Student: The binder, a nanobody, covers a helix and the neighbouring N-terminal strand and loop of a DUF7793 domain-containing protein from Flavobacterium.

The target is: MIMIENDNYKLWIDNGLLFSVFKKPTNMTLEDAKSAIELRHSISNNQRQYWCMDLRNLKDTSDEAKKYIDENGEEFLHACAMIVNSHLMKFMVKGFNRMKNRKIPIEIFSSETDAVNWLNKMKERKD

The starting binder is: QVQLQESGGGLVQPGGSLRLSCAASGFNFGDYYMSWVRQAPGEGREWVSGITSSGRTTDYADSVKGRFTIARDNVKNTLYLLMDSLKSDDTAVYYCAKSIYVNKDEVTIKYLSWGQGTQVTVSS

In silico complex, binder last:
Amino acid sequence: MIMIENDNYKLWIDNGLLFSVFKKPTNMTLEDAKSAIELRHSISNNQRQYWCMDLRNLKDTSDEAKKYIDENGEEFLHACAMIVNSHLMKFMVKGFNRMKNRKIPIEIFSSETDAVNWLNKMKERKD
Amino acid sequence: QVQLQESGGGLVQPGGSLRLSCAASGFNFGDYYMSWVRQAPGEGREWVSGITSSGRTTDYADSVKGRFTIARDNVKNTLYLLMDSLKSDDTAVYYCAKSIYVNKDEVTIKYLSWGQGTQVTVSS
Repeated sequence: MIMIENDNYKLWIDNGLLFSVFKKPTNMTLEDAKSAIELRHSISNNQRQYWCMDLRNLKDTSDEAKKYIDENGEEFLHACAMIVNSHLMKFMVKGFNRMKNRKIPIEIFSSETDAVNWLNKMKERKD
Repeated sequence: QVQLQESGGGLVQPGGSLRLSCAASGFNFGDYYMSWVRQAPGEGREWVSGITSSGRTTDYADSVKGRFTIARDNVKNTLYLLMDSLKSDDTAVYYCAKSIYVNKDEVTIKYLSWGQGTQVTVSS
């Protein structure tokens, strides 16, 4: 299992999927977003990934961080499943993602099991 | 823009000591594994020491273990290498490197950015 970890963030590859989690409640700044994206690109080794992104500890994201993520966050991805911890947040994030011109499929879930199942279906469609 | 600036090198006699510093800017220093890597004349680059983002875990090449100490100050965004009991074989340019520690079957370190280096010369 390949893993990269710092105090705030953990990334690993397991069974052909990329996972990430915020290890503690996080208010993401621009510099945090830059670090997170750079770490994800590094573990991806320039290969496109099916990404299971656990956002349940993400409390807030600055406007500067949102812009940076929007401009730089889709590199080296086939698809992204986002895990959130409230139905209101799931609804708001889903609405937000539909308004954006996304280059890859992105879907929102409230459980890791559903996120992983969806990513595996996306991976089978590419195969 | 990532900047890494090494300092503290110089000429020292065998058995002497030096303290290297690396001032970091342009990135979130506390998020990254940091490494010291050296290059002797006519040789490839040799990893010397590394330290986790928190500073809690350090590691050393066998050739320097017990003589060198790596440390970091995440408030001042500075990486250090304290070198004691220097030998002629320690003569090299020492580089500070912004790194990624990849935990696999064996430790793998990916180097993202390098400083310009500081010369250490150990000569009688």

How should I read the comparisons?

Tutor: Every structure and binding outcome here is a computed prediction, not a measurement. Each round is compared with the baseline, the best design so far. Numbering runs sequentially along each chain and follows no antibody scheme.

Student: Binder Val102, in CDR3, rests against target Ile4. Is V102I likely to make the binder stickier?

Tutor: Yes, it is predicted to be stickier, and it joins the baseline. Ile102 still meets Ile4, and its extra carbon probably fills the space beside that hydrophobic strand residue better.

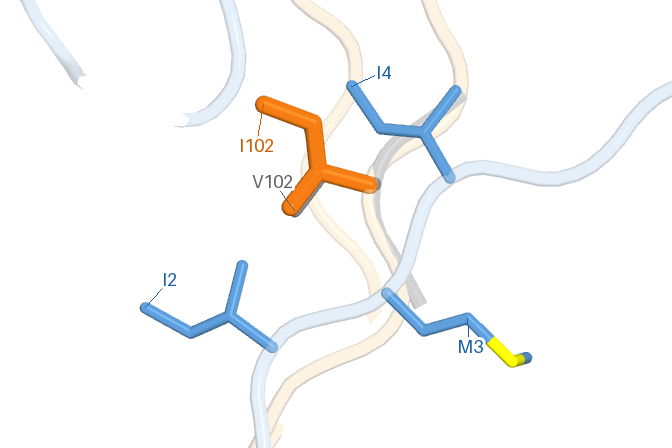
V102I is shown with target Ile2, Met3 and Ile4, the old side chain in gray, the new one in orange and target residues in blue. In every panel, a dashed line is a polar contact in that particular model; only those that persist from model to model count as bonds in the text.

Student: In CDR1, binder Asn28 lies against target Glu31 and hydrogen-bonds to Asp32. Is N28T a predicted improvement?

Tutor: No, a step backward. Threonine only grazes target Glu31, Asp32 and Ser35, apparently giving up the hydrogen bond without gaining packing in return.

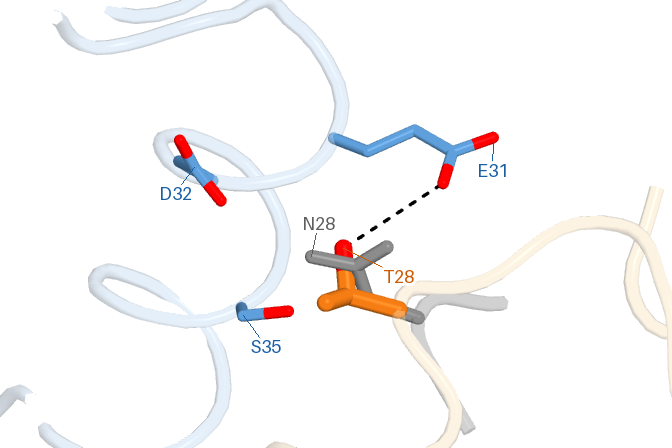
N28T is shown with target Glu31, Asp32 and Ser35.

Student: Binder Ile100, in CDR3, contacts target Ile4 and Leu39. Would you expect stronger or weaker binding with I100V?

Tutor: Stronger, by prediction, so it is carried forward. Valine keeps both contacts and also meets target Ser42. The smaller side chain may settle more easily between strand and helix.

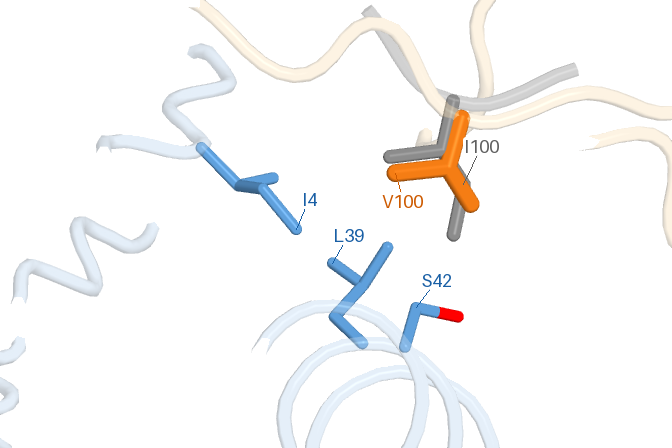
I100V is shown with target Ile4, Leu39 and Ser42.

Student: Binder Ser54, in CDR2, brushes target Asp7, while binder Lys104, in CDR3, leans on target Ile2. Are S54Y and K104W together likely to make it stickier?

Tutor: No, the model has it less sticky. Tyr54 presses against Asp7, and Trp104 reaches target Asn45 as well as Ile2. These added contacts don't explain the decline, and neither substitution can be singled out.

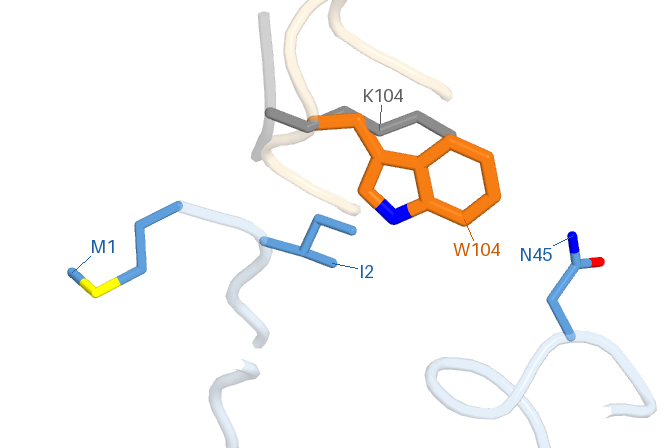
K104W is shown with target Met1, Ile2 and Asn45.

Student: Binder Asp31, in CDR1, makes a backbone hydrogen bond with target Asn6, touches and hydrogen-bonds to Ser35, and sits near the like-charged Asp32. Binder Tyr101, in CDR3, skims target Met3 and Ile4. Is D31S with Y101W predicted to improve on the baseline?

Tutor: No, it falls behind. Ser31 keeps only the backbone bond, and Trp101 stays as peripheral as tyrosine. Losing Ser35 may outweigh any relief from charge repulsion, though this round cannot separate the substitutions.

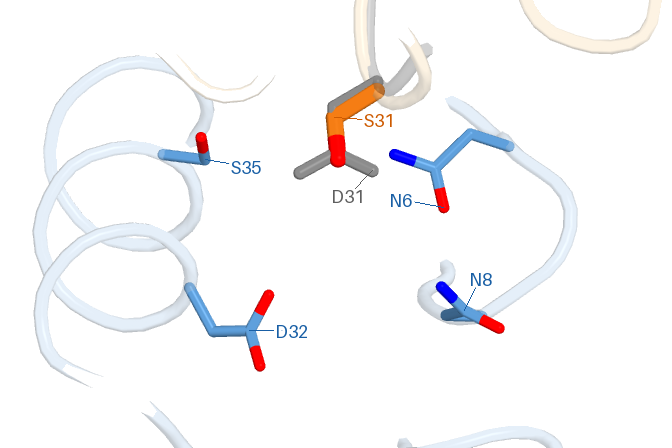
D31S is shown with target Asn6, Asn8, Asp32 and Ser35.

Student: Binder Ile102 sits against target Ile4. Would I102A give a stronger or weaker predicted binder?

Tutor: Much weaker in the model. Alanine hardly reaches target Ile2, Met3 and Ile4, and binder Val100 loses its contact with target Leu39. Bulk at 102 seems to support the surrounding hydrophobic patch.

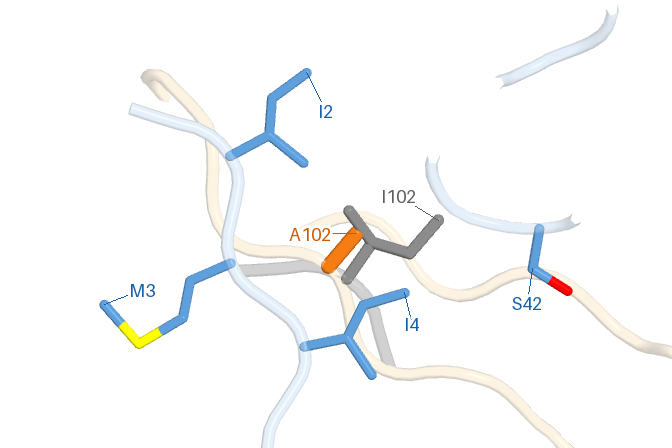
I102A is shown with target Ile2, Met3, Ile4 and Ser42.

Student: Binder Ser53, in CDR2, lightly touches target Asn6 and Asp7. Binder Asn103, in CDR3, rests on target Met3, and their backbones share a hydrogen bond. Are S53A and N103R likely to add stickiness?

Tutor: No, the pair is predicted to be less sticky. Arg103 keeps both interactions with Met3, while Ala53 brushes only Asn6. So small a change in contacts leaves the cause unclear.

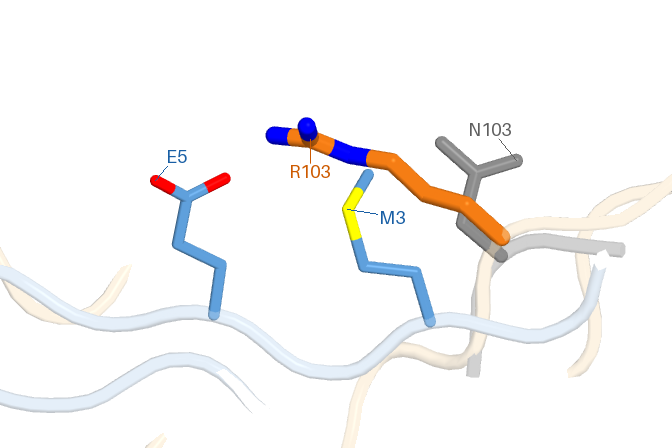
N103R is shown with target Met3 and Glu5.

Student: Returning to binder Ile102 and its contact with target Ile4, is I102L a predicted improvement?

Tutor: No, roughly equal, so isoleucine stays. Leucine reaches target Ile2, Ile4 and Ile43, but binder Val100 loses target Leu39. The gains and the loss may cancel.

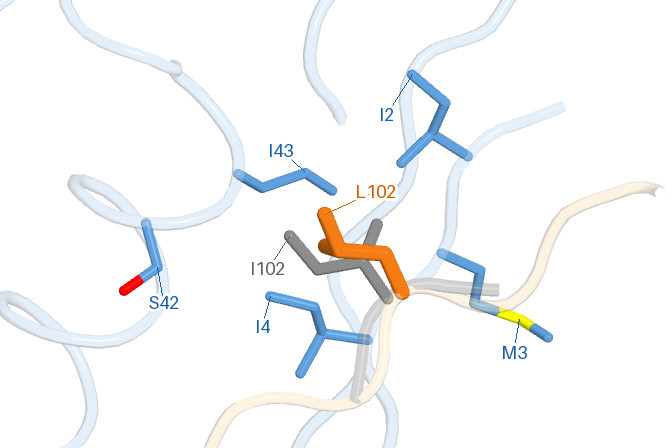
I102L is shown with target Ile2, Met3, Ile4, Ser42 and Ile43.

Student: Binder Tyr32, in CDR1, lies across target Ser35, Glu38 and Leu39, hydrogen-bonding to Ser35 and Glu38. Would you expect Y32P to bind more strongly or more weakly?

Tutor: Far more weakly, by prediction. The variant has no reliable placement on the target. Proline removes the ring and hydroxyl that engage the helix, and it may also distort the loop.

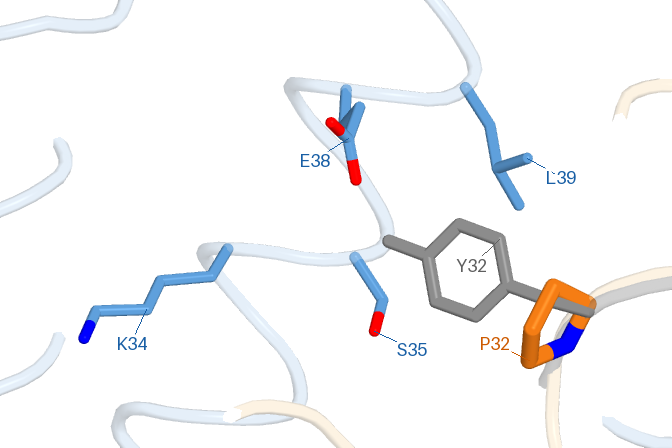
Y32P is overlaid on the earlier design's pose with target Lys34, Ser35, Glu38 and Leu39.

Student: Binder Asn28 engages target Glu31 and Asp32, and binder Ser53 grazes target Asn6 and Asp7. Is N28H with S53Y likely to be stickier?

Tutor: No, it is predicted to be far less sticky. The bound arrangement is too uncertain to read contacts from. A tyrosine ring might crowd the target loop, but histidine could contribute too.

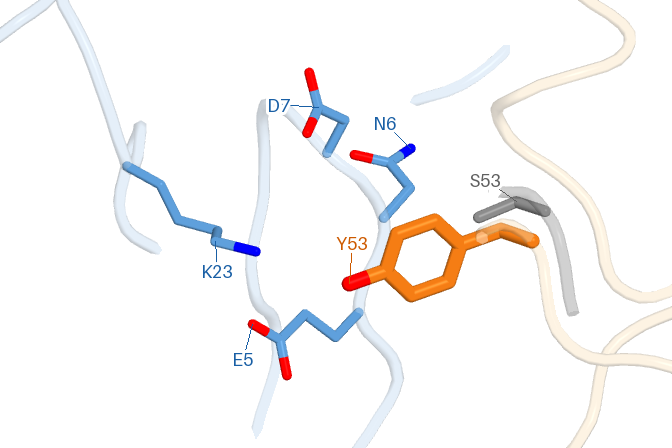
S53Y is shown with target Glu5, Asn6, Asp7 and Lys23.

Student: Binder Tyr32 covers target Ser35, Glu38 and Leu39, and binder Lys104 meets target Ile2. Do the predictions favor Y32N with K104Y over the baseline?

Tutor: No, it is a large step backward, and no dependable complex emerges. Asparagine probably cannot cover the helix as the ring does, although the effect of Tyr104 is not isolated.

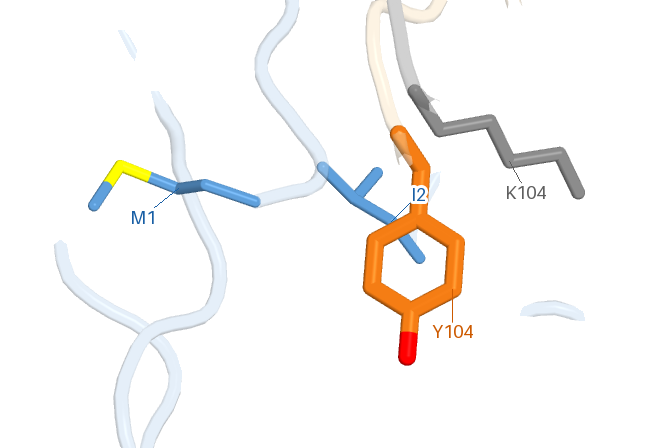
K104Y is shown with target Met1 and Ile2.

Student: Binder Ser53 borders target Asn6 and Asp7, while binder Lys98, in CDR3, forms a salt bridge with target Glu38. Stronger or weaker in the model with S53T and K98Y?

Tutor: Predicted binding is much weaker, and the docking is uncertain. Tyrosine cannot supply the positive charge that pairs with Glu38. That is a plausible cause, but threonine's extra methyl may also matter.

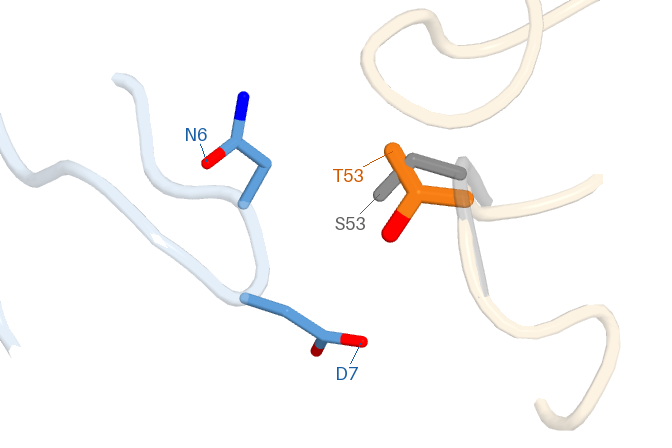
S53T is overlaid on the earlier design's pose with target Asn6 and Asp7.

Student: Binder Asn28 contacts target Glu31 and Asp32, and binder Val100 nestles among target Ile4, Leu39 and Ser42. Are N28V and V100N likely to make it stickier?

Tutor: No, it is computed to be far less sticky, with no trustworthy binding geometry. Burying a polar amide beside Ile4 and Leu39 is probably costly, though Val28 may share the blame.

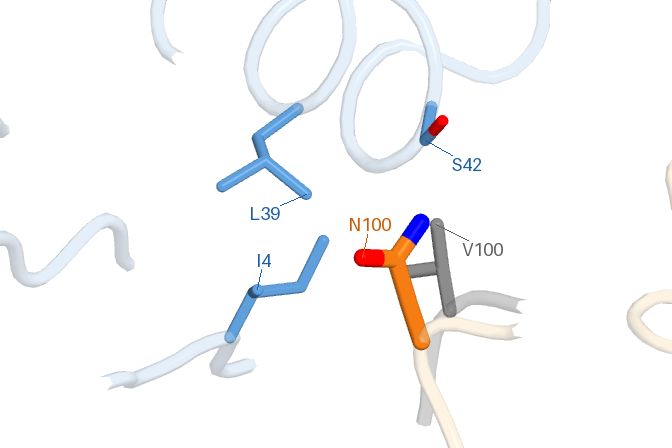
V100N is overlaid on the earlier design's pose with target Ile4, Leu39 and Ser42.

Student: Binder Ser53 makes only glancing contact with target Asn6 and Asp7. Is S53L alone a predicted improvement?

Tutor: No, a major setback, and the model cannot place the binder with confidence. There may be little room beside that loop, so even a position with scant contact can be sensitive to size.

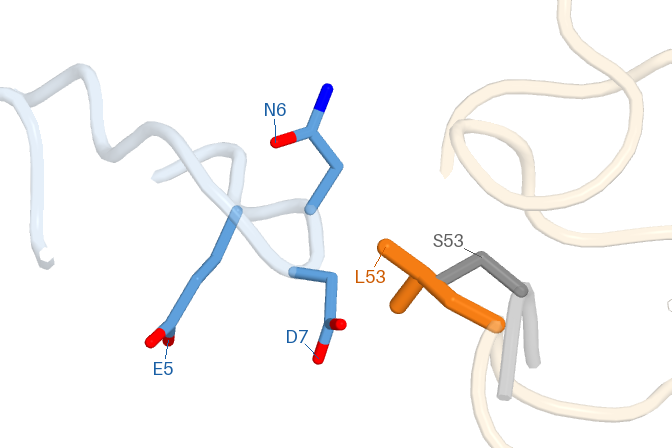
S53L is shown with target Glu5, Asn6 and Asp7.

Student: In CDR1, binder Phe27 just reaches target Glu31, while binder Asn28 rests on Glu31 and bonds to target Asp32. Would you expect F27H with N28D to be stronger or weaker?

Tutor: Far weaker, as modelled, with no settled pose. Asp28 would bring negative charge toward those acidic residues, and losing Phe27 might unsettle the loop. Either could be responsible.

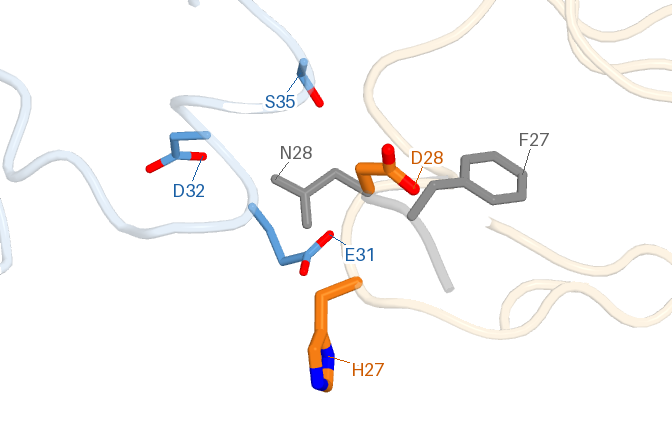
F27H and N28D are overlaid on the earlier design's pose with target Glu31, Asp32 and Ser35.

Student: Binder Asp31 bonds to target Asn6 and Ser35, close to target Asp32. Is D31S by itself likely to be stickier?

Tutor: No, the prediction is less sticky. Serine retains the backbone bond to Asn6 but loses Ser35, and binder Asn28 no longer rests on target Glu31. Aspartate's contacts appear to be worth the nearby like charge.

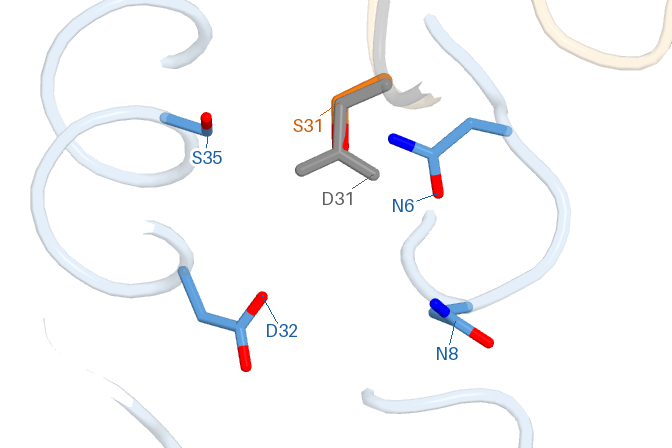
D31S is shown with target Asn6, Asn8, Asp32 and Ser35.

Student: Binder Asn28 touches target Glu31 and hydrogen-bonds to Asp32, and binder Lys104 lies on target Ile2. Is N28I with K104G predicted to be an improvement?

Tutor: Yes, an improvement, and both enter the baseline. Ile28 lies against Glu31 and Asp32, while Gly104 only skims target Met1 and Ile2. Binder Asp31 gains a hydrogen bond to target Asn8, and binder Ile102 now meets Ile2. Packing may compensate for the lost bond at 28, and glycine may let CDR3 settle closer, but the credit belongs to the pair.

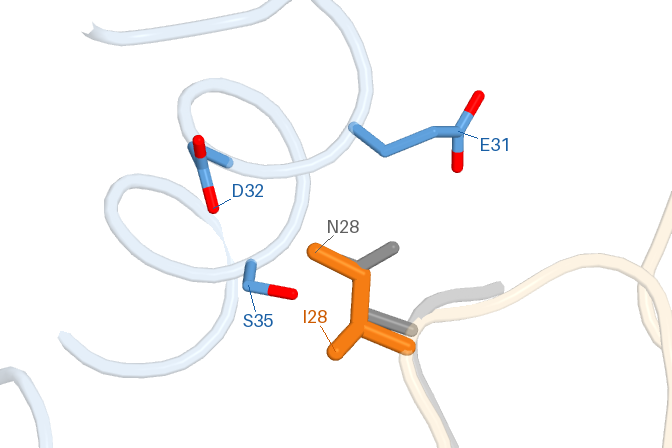
N28I is shown with target Glu31, Asp32 and Ser35.

Student: In this baseline, binder Tyr32 spans target Ser35, Glu38 and Leu39 and hydrogen-bonds to Glu38. Would Y32S give stronger or weaker predicted binding?

Tutor: Much weaker in the model. Ser32 makes no lasting target contact, binder Asp31 loses its hold on Ser35, and binder Ile102 loses target Ile2. The tyrosine seems to seat the wider interface.

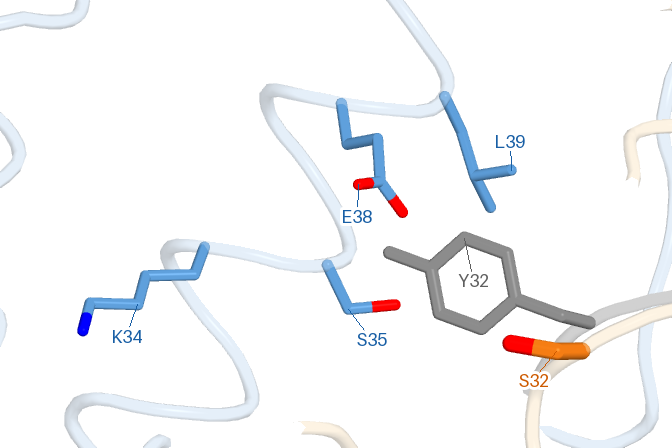
Y32S is shown with target Lys34, Ser35, Glu38 and Leu39.

Student: Which design comes out best overall?

Tutor: The one carrying N28I, I100V, V102I and K104G. It is predicted to bind far better than the start, with a confidently modelled interface.

Its sequence is: QVQLQESGGGLVQPGGSLRLSCAASGFIFGDYYMSWVRQAPGEGREWVSGITSSGRTTDYADSVKGRFTIARDNVKNTLYLLMDSLKSDDTAVYYCAKSVYINGDEVTIKYLSWGQGTQVTVSS

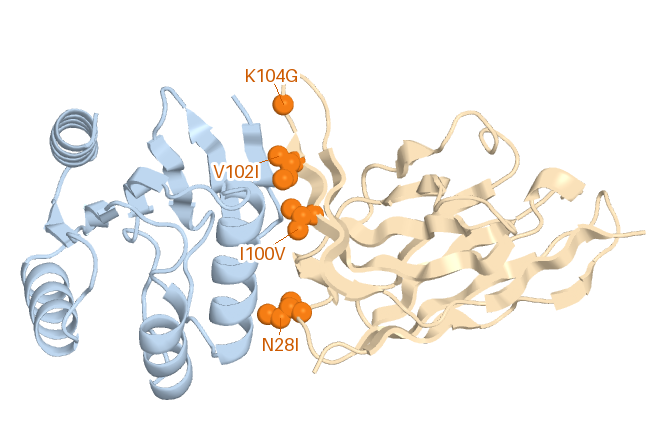
The whole final complex shows the target in pale blue and the binder in pale orange, with side chains that differ from the start as orange spheres.

Student: So what does this target want from a binder?

Tutor: Along the target helix, the predictions favor binder Tyr32 for its ring and hydroxyl, Asp31 for its hydrogen bonds, and probably a positive Lys98 opposite target Glu38. Over target Ile2, Ile4 and Leu39, they favor hydrophobic side chains of fitting size: a compact valine at binder position 100 and a larger isoleucine or leucine at 102. Binder Ile28 and Gly104 are favored as a pair.

The modelled interface also includes binder Asn103 pairing backbones with target Met3, binder Lys110 against target Ser42 and Asn45, and binder Leu112 on target Glu38, though no round isolates their contributions.

The predictions argue against replacing binder Tyr32, trimming Asp31 to serine or Ile102 to alanine, putting threonine at 28, and swapping the small Ser53 for something bulky. More tentatively, since these come from paired substitutions, they disfavor a polar residue at 100, an acid at 28 and losing the charge at 98.